The starting design is a 116-residue nanobody that sits against the strands and loops of its target, a Rho guanine nucleotide exchange factor from Bacillota. Every structure and outcome here comes from computed predictions, not measurements.

Target: MKRNVWLTVHGEQQYEGMSADSSDLRVRGTMEETRDGYLLRYEETDGDGKVTTATRLALAPDCIILTRTGEVTSEMVFAEGKEHTSFYAVPYGTLTVAVKAESVKWKLDEDGGMLALRYAITIGGQRGKCALRIRVRTEE

Starting binder: EVQLVESGGGLVQPGRSLTLSCAASGFVVGSRGVGWYRQAPGKQRELVAAIIFGRTFYADSVKGRFTISRDNAKNSIYLQMNSLRPEDTALYYCAARRVLVTRGYWGQGTQVTVSS

Predicted structure:
């Protein structure tokens, strides 16, 4: 069953040689129960209201797969202690991205819940550490 | 509050050069993907140039003529436009985005008109 949800998305990042940065996003999306866990979807828009990026998070007992399509196209697989290498496609080019998850946790039920990631990242040759936290609450 | 303010546009003859500037406040430009977009009348907005994690990207139509740069000390982004053509006529916007959690920020734009 697919449910409408509010997602509060909090991201933190610290790349080598740069100040720490954080962001918050509150957005509507969907939550769907799957055989192995949950599937979350949400979209982001530009200043004109056009959808620029669609995000999909597949939550399984031992990993989270984050997929983006639109202005960027990427797939990142987060499993604790494992490195996953992929491409991060942007207009006019691609970057190599590698992530190594340090912590992958989620707890969701039919009313929502929370997920949290901490990971190391190398993208375009630049190294960093990131955290992503998402709180999910059903509208119903 | 994040703000991006573009300047440096104007009317120029074909073959001439312009430098666009974008002053950022409320965030550090070095912590984000940054870029220049343009929108000509009746056309969709297109990415012209970007710096993403130390890499630069250009539209084929401007490659070799335009150069994007960033000055972290001045918290500013620049677009050097050489060998300007009439088809470069557009409203040029500065933009900044995060990679993983994004809401893009845009300036008001600066007009560039290339006319003989």
């Amino acid at each position: 069953m697919k449910r409408n949800v509010w997602l509060t998305v909090h991201g933190e990042q610290q790349y080598e040689g740069m100040s720490a940065d954080s962001s918050d996003l509150r957005v509507r999306g969907t939550m769907e129960e799957t055989r192995d866990g949950y599937l979350l979807r949400y979209e982001e828009t530009d200043g004109d209201g056009k959808v620029t990026t669609a995000t999909r998070l597949a939550l399984a007992p031992d990993c989270i797969i984050l997929t983006r399509t639109g202005e960027v196209t990427s797939e990142m697989v987060f499993a604790e202690g494992k490195e996953h290498t992929s491409f991060y496609a942007v207009p006019y080019g691609t970057l190599t991205v590698a992530v190594k998850a340090e912590s992958v946790k989620w707890k969701l039920d039919e009313d929502g819940g929370m997920l949290a990631l901490r990971y190391a990242i190398t993208i375009g040759g630049q190294r960093g550490k990131c955290a992503l936290r998402i709180r999910v609450r059903t509208e119903e | 509050e994040v703000q991006l303010v573009e300047s440096g546009g104007g009317l120029v003859q074909p073959g001439r050069s312009l430098t666009l500037s974008c002053a950022a406040s409320g965030f550090v430009v070095g912590s984000r993907g940054v870029g220049w977009y343009r929108q000509a009348p009746g056309k969709q907005r297109e990415l012209v140039a970007a710096i993403i994690f130390g890499r630069t990207f250009y539209a084929d139509s401007v490659k070799g003529r335009f150069t994007i740069s960033r000055d972290n000390a001045k918290n500013s982004i620049y677009l050097q436009m050489n060998s300007l053509r009439p088809e470069d006529t557009a409203l040029y916007y500065c933009a900044a985005r995060r990679v993983l959690v994004t809401r893009g920020y845009w300036g008001q734009g600066t007009q560039v008109t290339v006319s003989s």

Numbering is sequential along each chain, not by an antibody scheme. The binder's CDR1 loop meets target Gln13 and Asp21, while CDR2 covers a hydrophobic patch including target Tyr15, Val90 and Leu95. CDR3 reaches target Glu44, Arg68 and Tyr88, and framework Leu47 rests on target Pro91 and Tyr92. Each trial is compared with the reference, the best design so far.

## Trial 1

Q: Briefly, what does F53I+F57P do to binding?

A: It is predicted to impair it. Binder Phe53 and Phe57 both cover the hydrophobic patch in the reference, and the variant cannot be placed reliably. Losing either ring could matter, as could proline's backbone constraints.

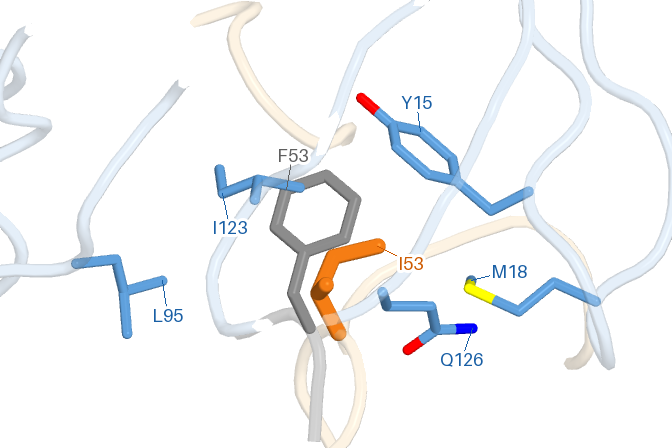
F53I near target Tyr15 and Ile123, with the old side chain gray, the new orange and target residues blue. The close-ups each come from a single predicted structure, whose polar contacts are dashed; the description keeps to bonds found in a majority of the models.

## Trial 2

Q: True or false: V99I+V101G costs the binder some binding?

A: False; predicted binding is retained. The backbone hydrogen bond of binder residue 99 shifts from target Arg68 to Tyr88, and Gly101 gives up packing on target Val9. Neither valine seems essential, and the reference stands.

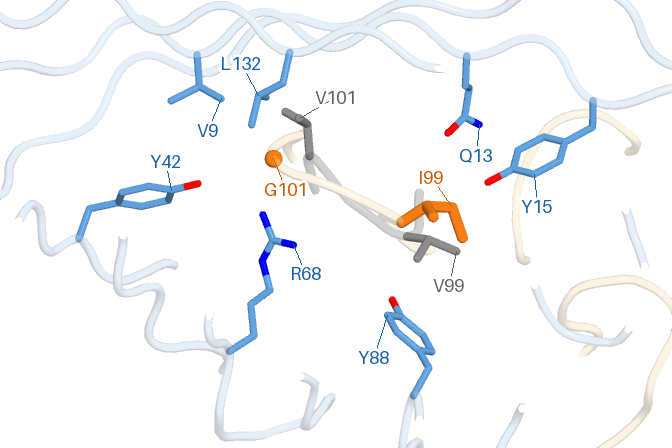
V99I+V101G near target Val9, Arg68 and Tyr88.

## Trial 3

Q: Does A59I+T102W leave binding intact?

A: No, predicted binding suffers. In the reference, binder Ala59 touches target Tyr92 and Thr102 hydrogen-bonds to target Glu44. Both replacements are bulkier, but without a trustworthy pose, crowding is only a guess.

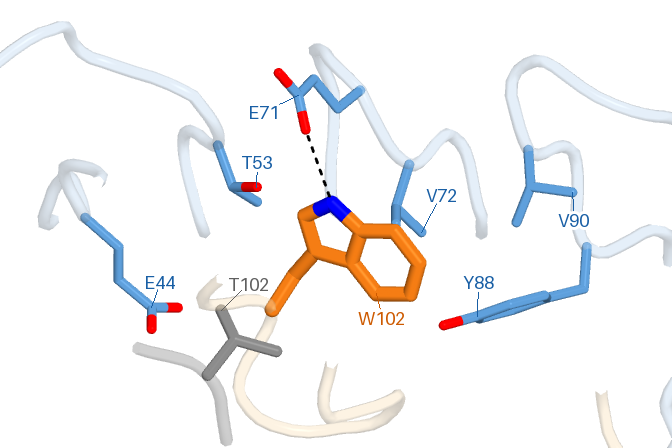
T102W near target Glu44, Thr53 and Val72.

## Trial 4

Q: What would you predict for complex formation with A59M+R103S?

A: It is predicted to be unaffected, so neither substitution is kept. Binder Met59 rests on target Tyr92 as alanine does. Ser103, like arginine, only grazes target Leu25 and Glu44, suggesting little is at stake.

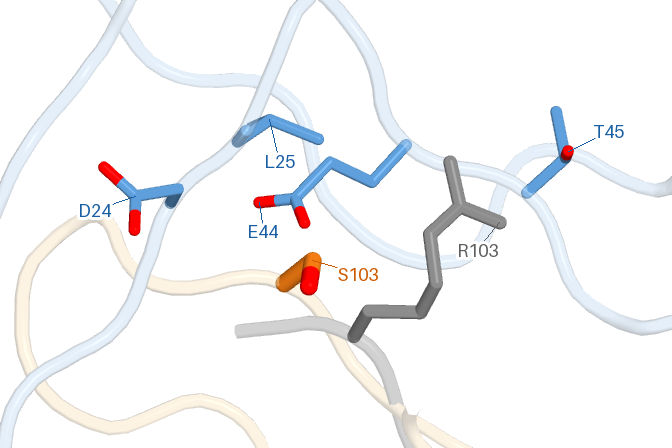
R103S near target Asp24, Leu25 and Glu44.

## Trial 5

Q: Would R97T+V99I bind less well than the reference?

A: No, it is expected to bind about as well, and the reference stays. Binder residue 97 loses its salt bridge to target Glu71, while Ile99 still lies against target Tyr88. That bridge appears dispensable.

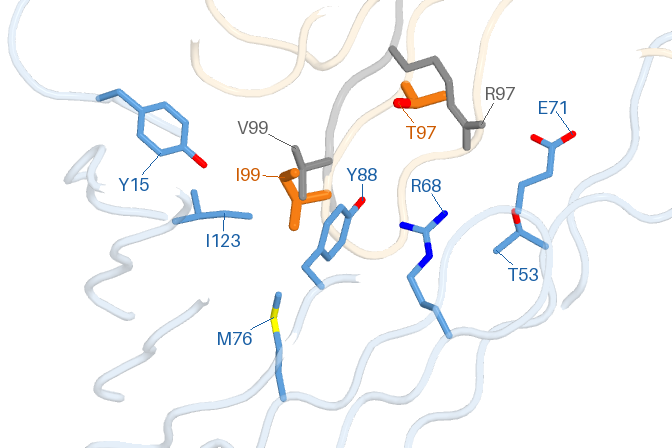
R97T+V99I near target Arg68, Glu71 and Tyr88.

## Trial 6

Q: Is binding preserved, improved or reduced following F53M?

A: Preserved, by prediction, and the reference keeps phenylalanine. Binder Met53 retains the ring's contacts with target Tyr15, Ile123 and Gln126 and adds Leu95. A flexible hydrophobic chain can apparently stand in for the ring.

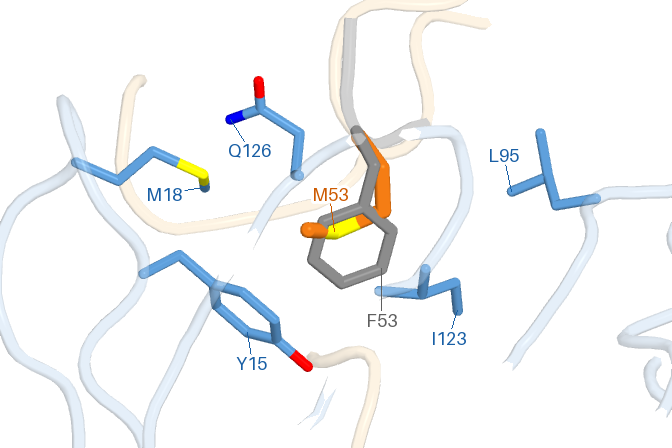
F53M near target Tyr15, Leu95 and Ile123.

## Trial 7

Q: In brief, how does R55H+R98L affect binding?

A: It improves predicted binding, and both substitutions are carried forward. Binder His55 stays on target Leu95, adding packing and a hydrogen bond to the backbone at target Gly124. Leu98 trades arginine's salt bridge with target Asp21 for broader packing across Gln13, Ser22 and Ser23. Closer fit at either site could explain the gain.

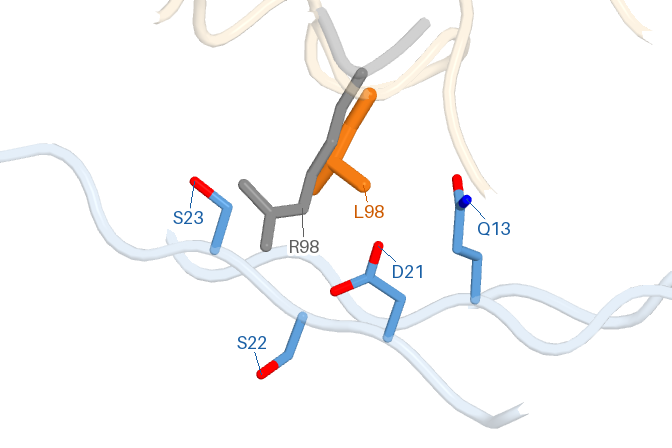
R98L near target Gln13, Asp21, Ser22 and Ser23.

## Trial 8

Q: True or false: T102F sacrifices some binding?

A: False; modelled binding holds, and the reference is unchanged. Binder Thr102 hydrogen-bonds to target Glu44 and touches Arg68, whereas phenylalanine lies against target Thr53 and Val72. The new packing may offset the lost bond.

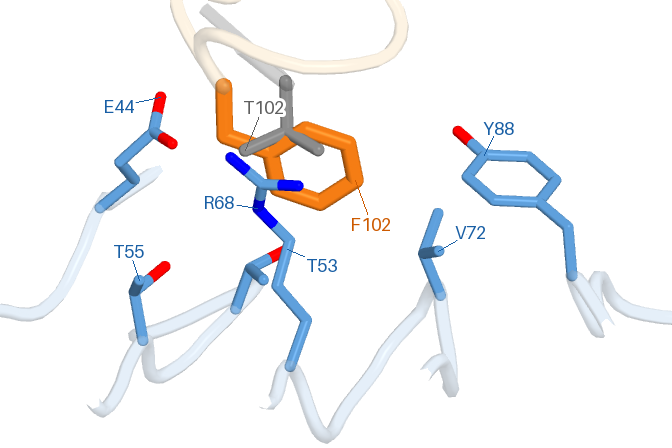
T102F near target Glu44, Thr53 and Val72.

## Trial 9

Q: Does V101Q+G104Y leave binding intact?

A: Yes, and predicted binding improves, making this the reference. Binder Gln101 touches target Gly11, as valine does. Tyr104 supplies a side chain where glycine has none and hydrogen-bonds to target Glu71, which loses its salt bridge to binder Arg97. Framework contacts also form with target Asp48 and Lys50, so the credit cannot be pinned down.

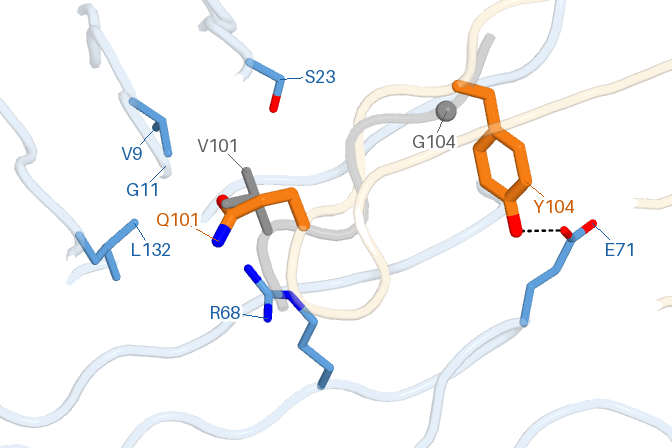
V101Q+G104Y near target Gly11 and Glu71.

## Trial 10

Q: What do you expect I52V+R103G to do to complex formation?

A: It is predicted to be disfavoured. The shorter binder Val52 keeps target Leu95 but loses Val90. Gly103 exchanges arginine's hydrogen bond to the target Asp24 backbone for a backbone bond to target Glu44. Thinner packing or a looser loop may be responsible.

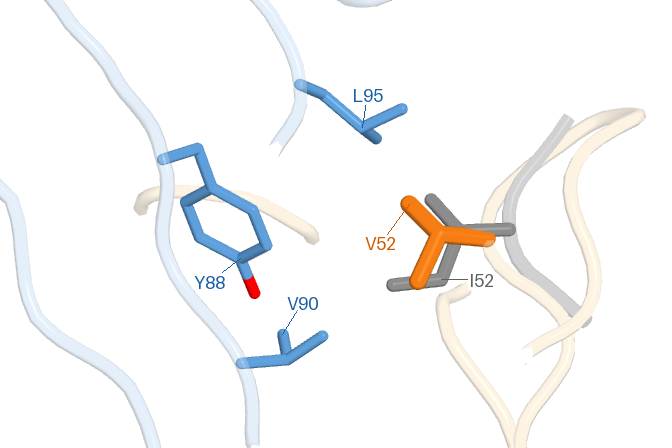
I52V near target Tyr88, Val90 and Leu95.

## Trial 11

Q: Would R32Y+R97Y bind less well than the reference?

A: Yes, less well, as modelled. Binder Tyr32 replaces a salt bridge to target Asp21 with a hydrogen bond and packing. Tyr97 merely brushes target Tyr88, to which arginine hydrogen-bonds. Either loss could contribute.

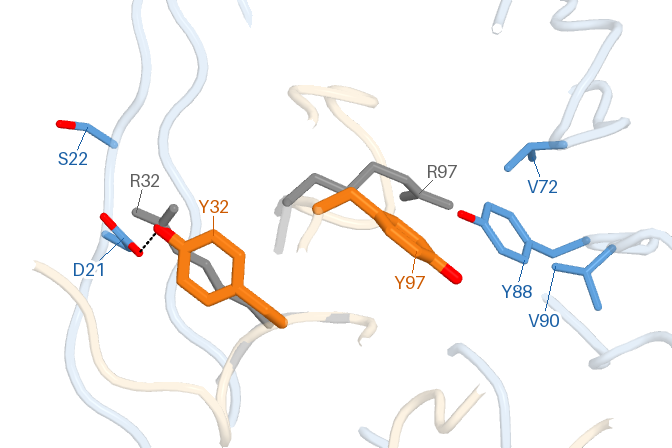
R32Y+R97Y near target Asp21 and Tyr88.

## Trial 12

Q: Following S31I+F53N, is binding preserved, improved or reduced?

A: Predicted binding is sharply reduced, and no dependable pose emerges. Isoleucine lacks the hydroxyl that binder Ser31 offers target Asp21, and asparagine removes the ring lying against target Tyr15 and Met18. This trial cannot separate the two effects.

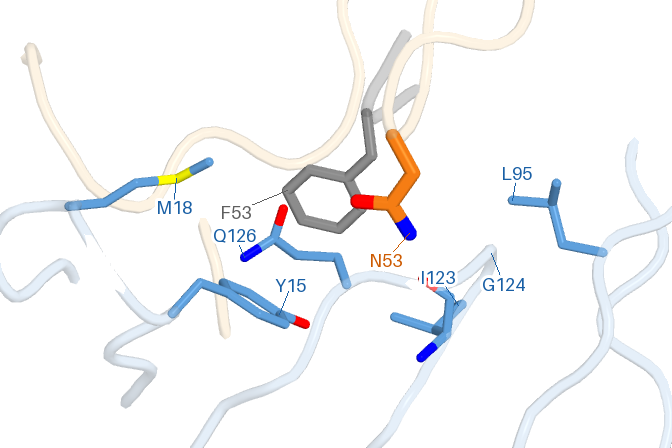
F53N, laid onto the earlier design's pose, near target Tyr15, Met18 and Ile123.

## Trial 13

Q: Briefly, what does G33F mean for binding?

A: Predicted binding improves, and the substitution joins the reference. Binder Gly33 has no consistent contact, whereas Phe33 reaches target Val90. The ring plausibly fills unused space beside the hydrophobic patch.

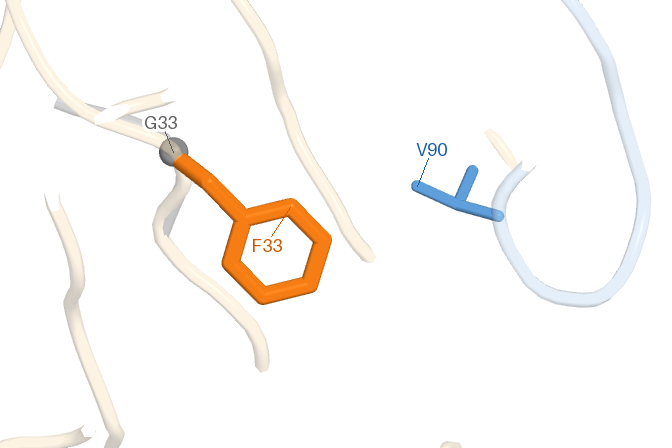
G33F near target Val90.

## Trial 14

Q: True or false: F57K+Q101A costs some binding?

A: True, and the predicted loss is large. Binder Phe57 spans target Val90, Tyr92, Gly93 and Leu95, but lysine keeps only Tyr92. Charge probably suits this surface poorly, though Ala101 also loses its packing on target Gly11.

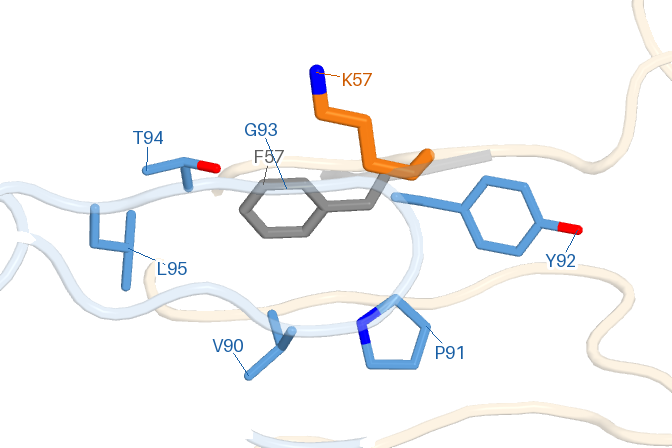
F57K near target Val90, Tyr92 and Leu95.

## Trial 15

Q: Does F53N alone leave binding intact?

A: No, it severely impairs predicted binding. Binder Asn53 keeps target Gln126 and hydrogen-bonds to the Ile123 backbone, but loses Tyr15 and Met18. Since methionine is tolerated in trial 6, the site seems to need hydrophobic reach, which the new bond cannot replace.

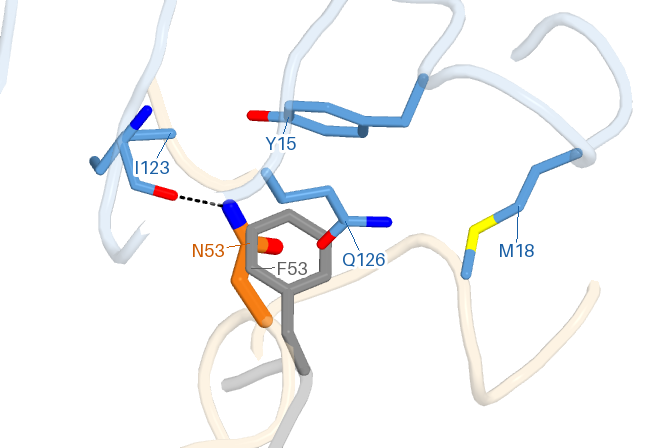
F53N near target Tyr15, Met18, Ile123 and Gln126.

## Trial 16

Q: How would you expect complex formation to respond to I52W?

A: It is predicted to be strongly disfavoured. Binder Ile52 touches target Leu95, and tryptophan adds Tyr15, Ile123 and Gln126, so the contacts alone do not explain the drop. The large ring may crowd its binder neighbour, Phe53.

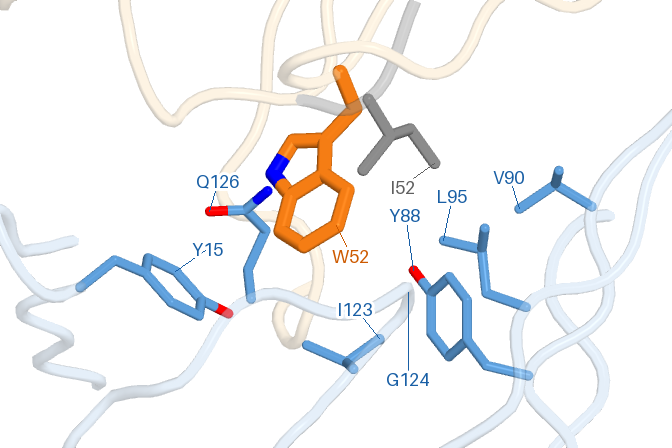
I52W near target Tyr15, Leu95 and Ile123.

## Trial 17

Q: Would H55N+T102S bind less well than the reference?

A: Yes, computed binding is weaker. Binder Asn55 keeps target Leu95 but loses both interactions with Gly124. Ser102 still hydrogen-bonds to target Glu44 and adds a bond to Arg68. That points toward position 55 without isolating it.

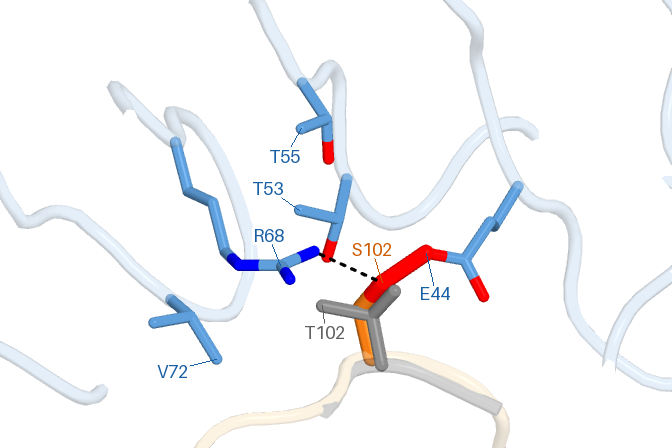
T102S near target Glu44, Thr53 and Arg68.

## What the target wants

The best design carries G33F+R55H+R98L+V101Q+G104Y. It is predicted to bind far better than the start, with a confidently modelled interface.

Final binder: EVQLVESGGGLVQPGRSLTLSCAASGFVVGSRFVGWYRQAPGKQRELVAAIIFGHTFYADSVKGRFTISRDNAKNSIYLQMNSLRPEDTALYYCAARLVLQTRYYWGQGTQVTVSS

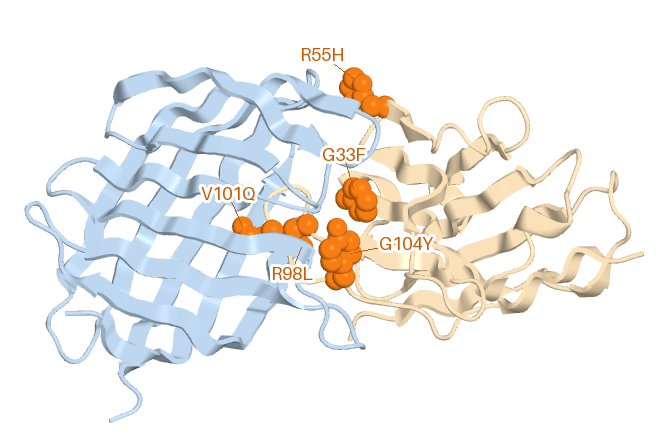
The final complex, with the target pale blue, the binder pale orange and side chains differing from the start as orange spheres.

The predictions favour hydrophobic coverage of target Tyr15, Met18, Val90, Tyr92 and Leu95. The binder supplies it through Phe33, Phe57, a medium-sized Ile52, and phenylalanine or methionine at 53. In CDR3, Leu100 packs among target Tyr88, Tyr119 and Ile121, though it is never varied.

Around that core, the favoured design pairs binder Arg32 with target Asp21, His55 with the target Gly124 backbone, and Tyr104 with target Glu71, while Leu98 lies along target Asp21 to Ser23. Support for these comes from paired substitutions. Binder positions 99 and 102 look more accommodating, accepting isoleucine and phenylalanine respectively.

The predictions argue most clearly against a small polar residue such as asparagine at binder position 53 and against tryptophan at 52. Less directly, they discourage lysine or proline at 57.